# A nanobody against a bacterial VWFA domain protein, side chain by side chain

The target was a bacterial VWFA domain-containing protein: MLGAFALVSFLAAAAGGAWAADRAEVDLELILAVDVSGSIDEDEGRLQREGYLRALTDPGVIRAIQAGRRKKIAIAYVEWAGYRWQRLVADWTLVQDTATARALTEKIKASERVAGPFTSLSGIIDYSVPLFGKAYKGHRQVLDISGDGPNNRGRPVALARDQAVAKGIVINGLPIINERPNPWGRMPMQHLDLYYRNCVVGGQGSFLVVARNFIDFARAVRRKLILEIVGTTPPGRPVLAAAQPSGVPHCDAFLRPTQNYEDY

The starting binder was a 120-residue nanobody: DVQLVESGGGLVQPGGSLRLSCAASGDTSRIGFMGWYRQAPGKQRELVATISRKGYTFYADSVKGRFTISRDNAKNTVYLQMNSLRPEDTAVYYCNAAFYDKYGPAEEYWGQGTLVTVSS

Structure prediction before any mutation:
Amino acid sequence: MLGAFALVSFLAAAAGGAWAADRAEVDLELILAVDVSGSIDEDEGRLQREGYLRALTDPGVIRAIQAGRRKKIAIAYVEWAGYRWQRLVADWTLVQDTATARALTEKIKASERVAGPFTSLSGIIDYSVPLFGKAYKGHRQVLDISGDGPNNRGRPVALARDQAVAKGIVINGLPIINERPNPWGRMPMQHLDLYYRNCVVGGQGSFLVVARNFIDFARAVRRKLILEIVGTTPPGRPVLAAAQPSGVPHCDAFLRPTQNYEDY
Amino acid sequence: DVQLVESGGGLVQPGGSLRLSCAASGDTSRIGFMGWYRQAPGKQRELVATISRKGYTFYADSVKGRFTISRDNAKNTVYLQMNSLRPEDTAVYYCNAAFYDKYGPAEEYWGQGTLVTVSS
């Protein structure tokens, strides 16, 4: 009549709350931060979301999860655009097999993809940092940012990156190379992969995977997920082997020069 | 150029309602999103709601369930229906029009602002 309740009482003796001491341990806390800015058209947005849905249930991804010490990870899925424009589409979900992966994909499918204005890489970094370490206790904490444009709203991205890395969060990137002009003829940023490497990616063992276009997106997402999950096969030397220069001017080239970066 | 003209602000008691309007004119073909921001005295301007040209909406957490953004494409007008107003909703409300362009500096236009005061 009382045996099951004794464990809760002992764990509640921890300061601040019992569930903080009882959080399930996982090999990885992974936030998938997915750019939904308005220059991504409907066909590209469909390919983007379908790429994530297929990758999350991919047998190779499932095998990678099950090869870990704890055989489980936690995933949250966030769609983002401008400053303060973030949608937590799927809150932290335990993934350990095909059934739990499908449950996550059903959460994502239940929410309509909604595009937003502008692109705030600093915004999604700042939004994501406090999400880690609440629902689960991960051996590693990874923010995975996919997008097709530079930071053009909010505070300097390299500063946000460095502050997140200082808290032990690794930031990986999936720059999507889009060589199509937007509907008004403006060409995409040249060398978005170098921008991500210099301004967005950070932390020990961080890396990026380039999607050559939105048709290539599913391949890139699957590869990136497997590499993140196994955690023992980084693509060569860590991207951050050299010190990250602070205040790199090209990281901020697309912010408005006349306003407080936090006005929006 | 795009011009945005707001209207509908005023004084209202807590629990009351107001409807803000924003009419867009000029070269509106590039507008991808319209929205409302607000700035309370001594605070920074914050996002309230956005609506895309296709009608997709986004709301700040502080206003979800109380505010509704909508648009009338025939009039190039966006509305903010504000229900269950609270004193902390007191602010100057600004209409914003954002262009479809993430490949360069953010391009946007602002209205003049309309004051909403929620006071007993």

Numbering runs sequentially along each chain, without an antibody scheme. Every structure and binding outcome here was predicted, with no experimental affinity data behind it.

In the starting model, the binder's CDR1 laid Phe33 against the target's Gly38 and Ala115–Pro117 loop. CDR2 reached the target's Glu42, Trp85, Arg87 and Glu112. CDR3 covered the target's Phe118 and offered acidic side chains to its Arg153, Arg186 and Arg256. Each candidate was compared with the incumbent, the best design up to that point.

## The CDR2 face and the CDR3 loop

Under S29P+F58M, predicted affinity fell sharply, and the starting design stayed. The binder's Ser29 had only grazed the target's Trp184, while Phe58 had rested on the target's Trp85 and Arg87. No reliable pose emerged. Proline may have strained CDR1, or methionine may have been a poor substitute for a flat ring.

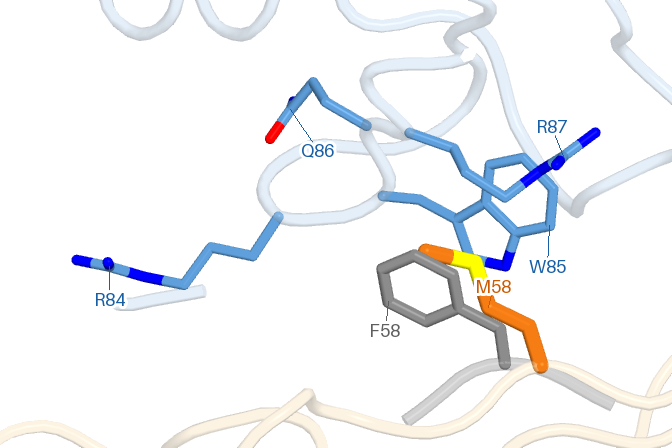
F58M beside the target's Arg84 to Arg87, with the old side chain gray, the new one orange and target residues blue. Here and below, any dashes link polar atoms that lie close in one sampled model; the discussion ignores those that don't recur across predictions.

For the modelled complex, Y103I+P105Q was an affinity-enhancing change, and it became the incumbent. The binder's Tyr103 had touched the target's Ser39, Met187 and Pro188 and hydrogen-bonded to its Asn178. Isoleucine lost that bond and traded Met187 for Met189, while position 105 stayed peripheral. Less bulk or a freer backbone may have helped CDR3 settle.

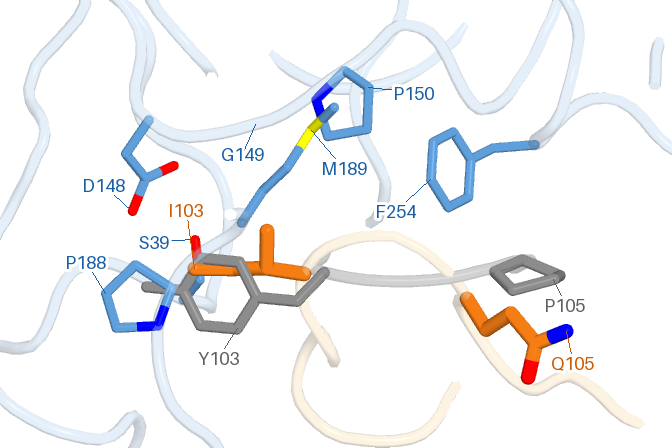
Y103I+P105Q, with target residues including Ser39, Pro188, Met189 and Phe254.

Here's what Y56P+G104K did: it left predicted affinity about the same, so the incumbent stood. Proline kept Tyr56's contact with the target's Val114 but lost its hydrogen bond and packing with Glu112. Lysine leaned on the target's Phe254, which glycine had only brushed. A loss and a gain may have cancelled.

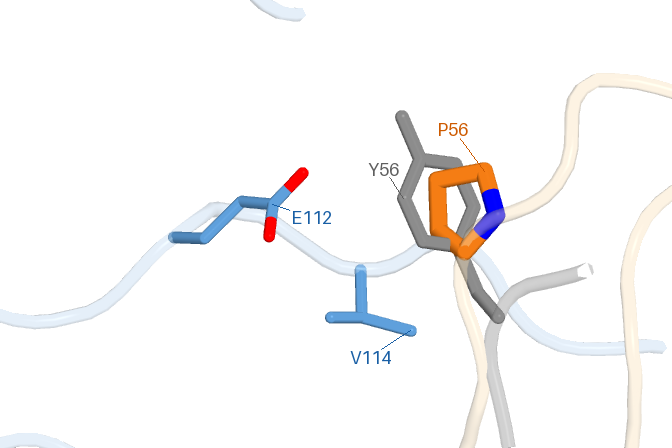
Y56P beside the target's Glu112 and Val114.

The Y56H+E108D variant was expected to gain affinity, and it took over as incumbent. Histidine preserved the bond to the target's Glu112 and the contact with Val114. Aspartate still met the target's Phe118 and formed salt bridges with Arg153 and Arg256. The binder's Ile103 and Ala106 picked up the target's Asp148 and Asn152, respectively, so smaller side chains with the same partners perhaps allowed a closer fit.

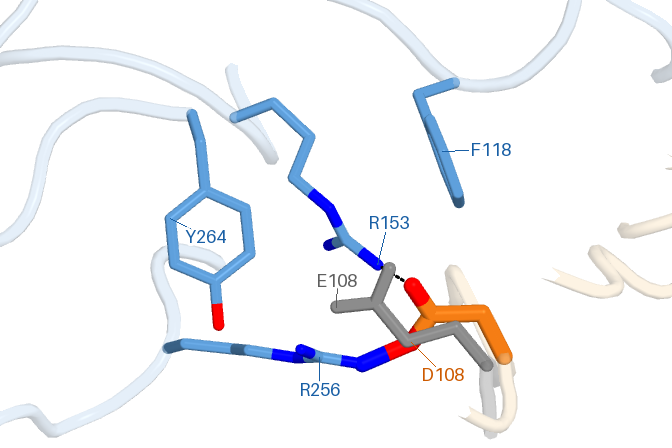
E108D among the target's Phe118, Arg153, Arg256 and Tyr264.

## Contacts across the three loops

The model said F33S greatly weakened the interface, and it was dropped. The binder's Phe33 had covered the target's Gly38, Ala115, Gly116 and Pro117; with serine, no dependable pose appeared. Such small residues expose a backbone-rich surface that probably needs a broad, nonpolar partner.

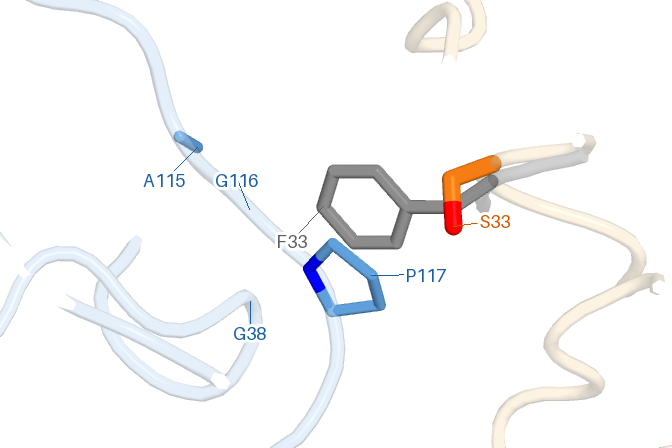
F33S, overlaid on the earlier pose, with the target's Gly38 and Ala115 to Pro117.

When T50V+D101N was introduced, the predicted complex was much weaker, and the candidate was set aside. Valine touched the target's Trp85 but lacked the hydroxyl for Thr50's hydrogen bond to it. The binder's Asp101 had lain loosely near the target's Arg186, whereas neutral asparagine found no steady partner. The pose shifted, and the binder's Ile103 lost packing.

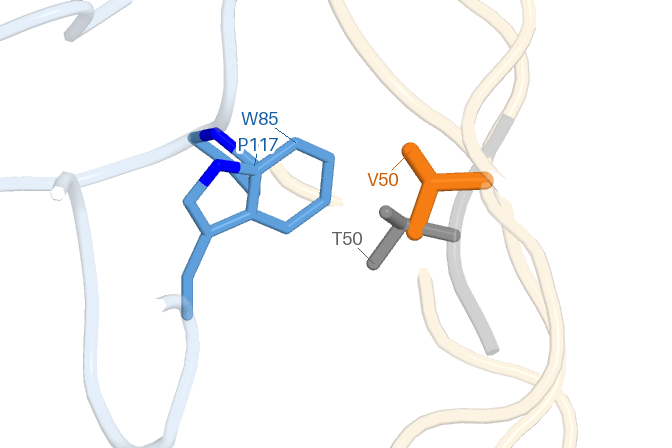
T50V beside the target's Trp85 and Pro117.

Under E107A, computed affinity went down, so the glutamate stayed. The binder's Glu107 had formed a salt bridge with the target's Arg186, and alanine made no lasting contact. Because this replacement came alone, it suggested that the charge pair was useful.

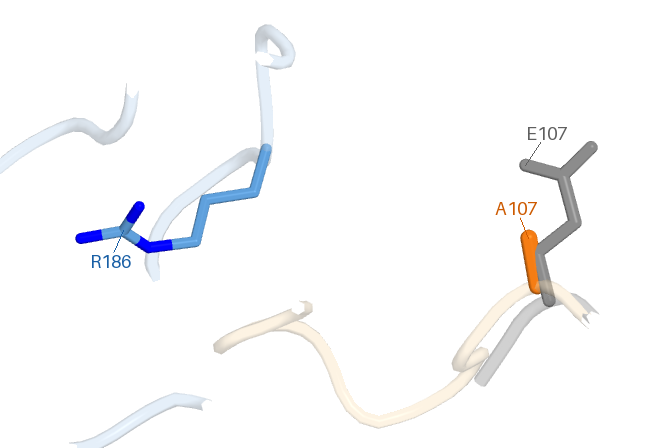
E107A beside the target's Arg186.

F58W+E107Y was modelled as a strongly affinity-reducing change and was not kept. Tryptophan still lay on the target's Trp85 and Arg87, but tyrosine gave up the Arg186 salt bridge and merely skimmed Phe118 and Arg153. The binder's His56 also lost its partners, perhaps because the larger ring nudged CDR2.

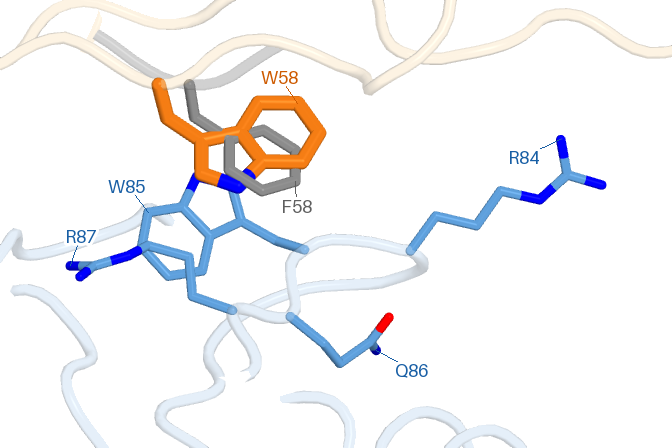
F58W beside the target's Arg84 to Arg87.

## The target's Ala115–Pro117 loop

Here's what F33W did: it lowered predicted affinity, leaving the incumbent in place. Tryptophan retained phenylalanine's contacts and added a hydrogen bond to the backbone of the target's Ala115. However, the binder's Thr50 lost the target's Pro117, and Ile103 lost the target's Asp148 and Met189. The extra bulk seemed to disturb the surrounding fit.

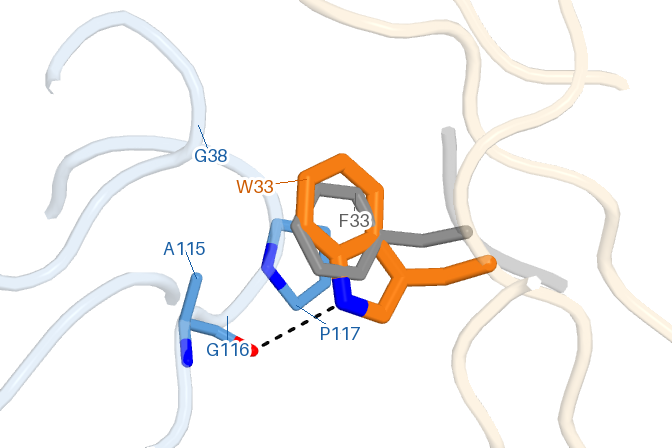
F33W against the target's Gly38 and Ala115 to Pro117.

The F33Y variant was predicted to lose a great deal of affinity and was also discarded. Tyrosine kept the ring's packing and bonded to the backbone of the target's Gly116, but the binder's Thr50, His56 and Ile103 each shed packing. This patch apparently had little room beyond phenylalanine, though the contacts did not explain why tyrosine cost so much.

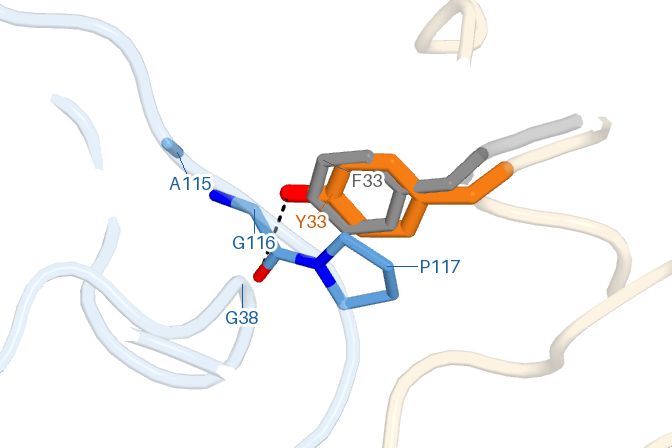
F33Y against the target's Gly38 and Ala115 to Pro117.

## The Trp85 strand and the surface around Phe118

The model said F58I+K102L severely weakened the interface, and neither replacement was retained. The binder's Phe58 had lain on the target's Trp85 and Arg87. Its Lys102 had bonded to the backbone of the target's Ser39 and run along Arg180–Asn182 and Arg186. No trustworthy pose remained, and losing either the ring or the long, polar-tipped chain could have been responsible.

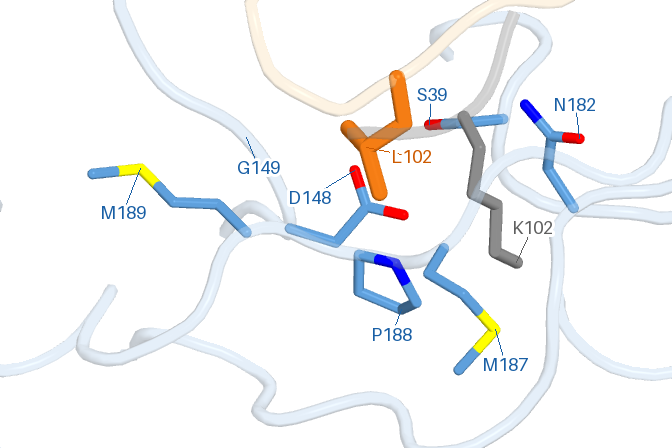
K102L, with target residues including Ser39, Asp148, Asn182 and Pro188.

When T50V+T57S was introduced, the computed complex was far weaker, so the incumbent held. Position 57 only grazed the target's Val114, before and after. Valine touched the target's Trp85 and Pro117 but again lacked the hydrogen bond, and the binder's Leu47 came off Trp85. That pointed to Thr50's hydroxyl, without isolating it.

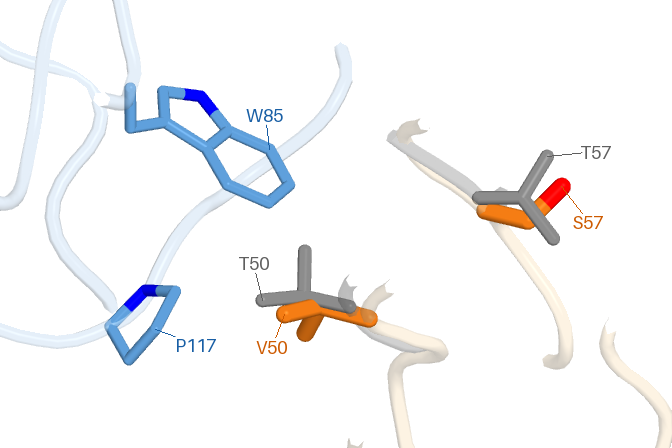
T50V+T57S, with the target's Trp85 and Pro117.

Under Y100D+D108F, predicted affinity dropped steeply, and the pair was rejected. Asp100 kept tyrosine's contact with the target's Trp184 and gained hydrogen bonds to Gly38 and Asn182. Phe108 lay against the target's Phe118 and Arg256 but forfeited the salt bridges to Arg153 and Arg256. The new bonds apparently could not offset the losses, which included the binder's His56 bond to the target's Glu112.

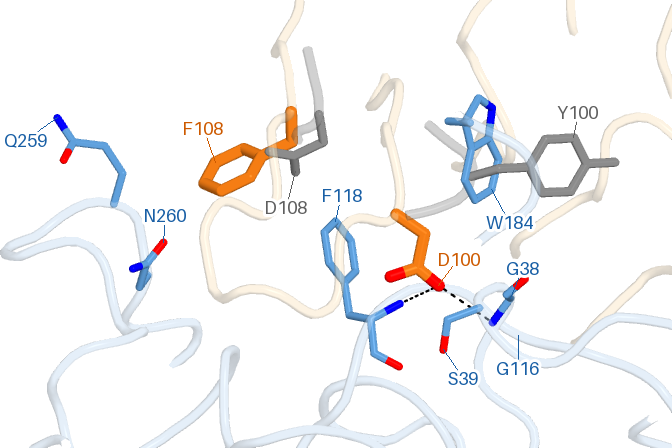
Y100D+D108F, with target residues including Gly38, Phe118 and Trp184.

In the predicted complex, R30Y+A98D was a heavily affinity-reducing change and went no further. The binder's Arg30 had rested on the target's Trp184, near the like-charged Arg186, and Ala98 had touched the target's Phe118. The variant had no convincing pose. Pressing a carboxylate against an aromatic ring was a plausible cost, although Tyr30 may have contributed.

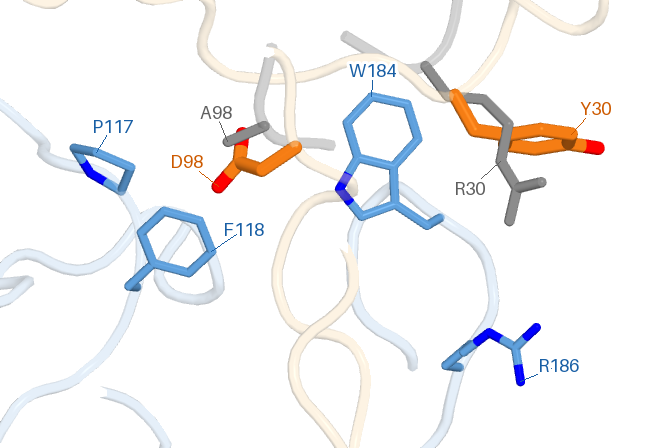
R30Y+A98D, with the target's Pro117, Phe118, Trp184 and Arg186.

## The CDR3 tip and its flanks

Here's what D101N+D108S did: it cut predicted affinity drastically, and the incumbent remained. The binder's Asp101 had sat near the target's Arg186, and Asp108 had paired with the target's Arg153 and Arg256. With both charges removed, no settled pose was found, consistent with an arginine-rich surface favoring acidic partners.

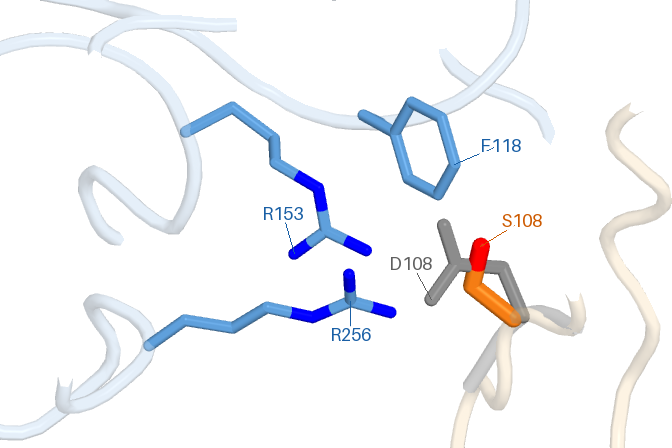
D108S, overlaid on the earlier pose, with the target's Phe118, Arg153 and Arg256.

The D101N+I103V variant was expected to lose affinity and was passed over. The binder's Ile103 had touched the target's Asp148, Gly149, Pro188 and Met189, while Asp101 had made only light contacts. The pose moved, and neither new residue held a steady contact. An earlier candidate with D101N had shifted too, casting suspicion on the lost charge.

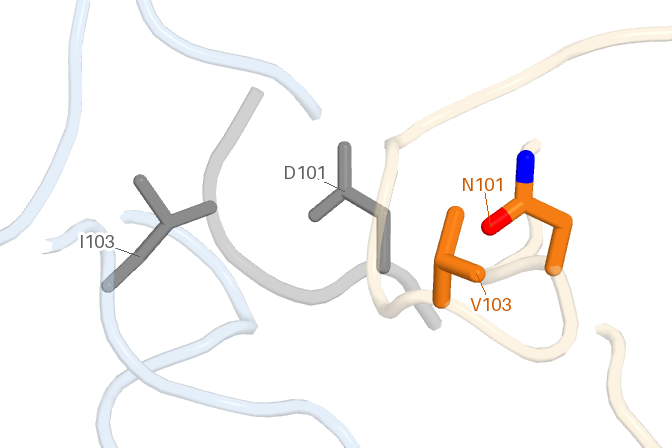
D101N+I103V, with the old binder overlaid on the new pose and no target residue near enough to draw.

The model said I103G strengthened the interface, making it the new incumbent. Glycine gave up isoleucine's packing and only brushed the target's Met187–Met189 and Phe254. Yet the binder's Asp101 now formed a salt bridge with the target's Arg186, and Gly104 bonded through its backbone to the target's Asn152. A more flexible tip may have let these neighbors seat better.

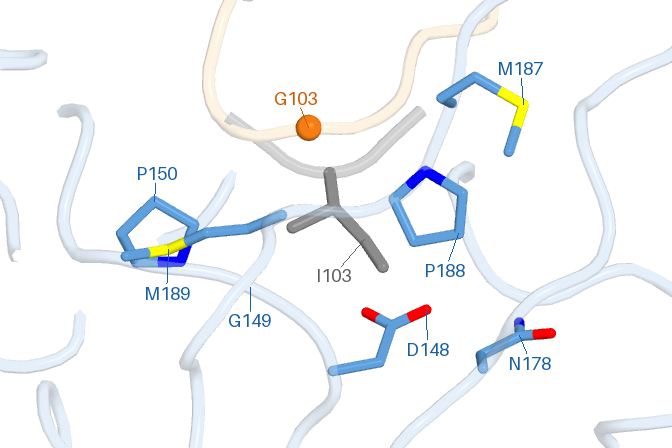
I103G, with target residues including Asp148, Gly149 and Met187 to Met189.

## What this target wants from a binder

The best design carried Y56H+Y103G+P105Q+E108D. It had a confidently modelled interface and was predicted to bind far better than the start.

Its sequence was: DVQLVESGGGLVQPGGSLRLSCAASGDTSRIGFMGWYRQAPGKQRELVATISRKGHTFYADSVKGRFTISRDNAKNTVYLQMNSLRPEDTAVYYCNAAFYDKGGQAEDYWGQGTLVTVSS

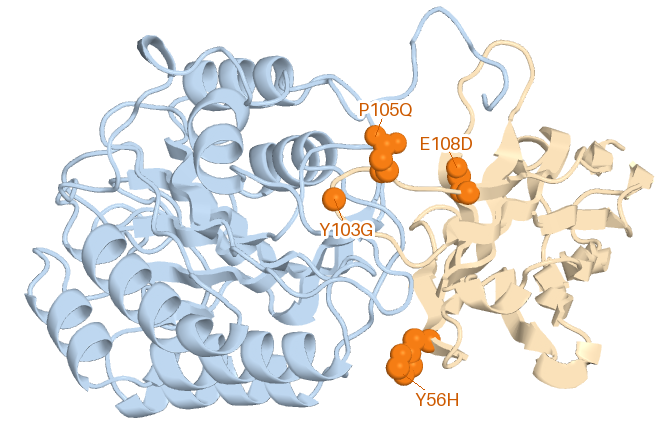
The final complex, with the target pale blue, the binder pale orange and side chains that differ from the start as orange spheres.

The clearest evidence came from single replacements. The predictions favored phenylalanine at binder position 33, against the target's Gly38 and Ala115–Pro117; glutamate at 107, facing its Arg186; and glycine over isoleucine at 103.

Paired replacements gave softer guidance. They favored aspartates at binder positions 101 and 108 for the target's arginines, threonine's hydroxyl at 50 and phenylalanine at 58 for its Trp85, and a small alanine at 98 against its Phe118. The binder's Lys102 and Tyr100 also looked worth keeping, and its His56 suited the target's Glu112.

Above all, the predictions argued against neutralizing the CDR3 acids, resizing the binder's Phe33, or accepting a new hydrogen bond at the expense of the surrounding fit.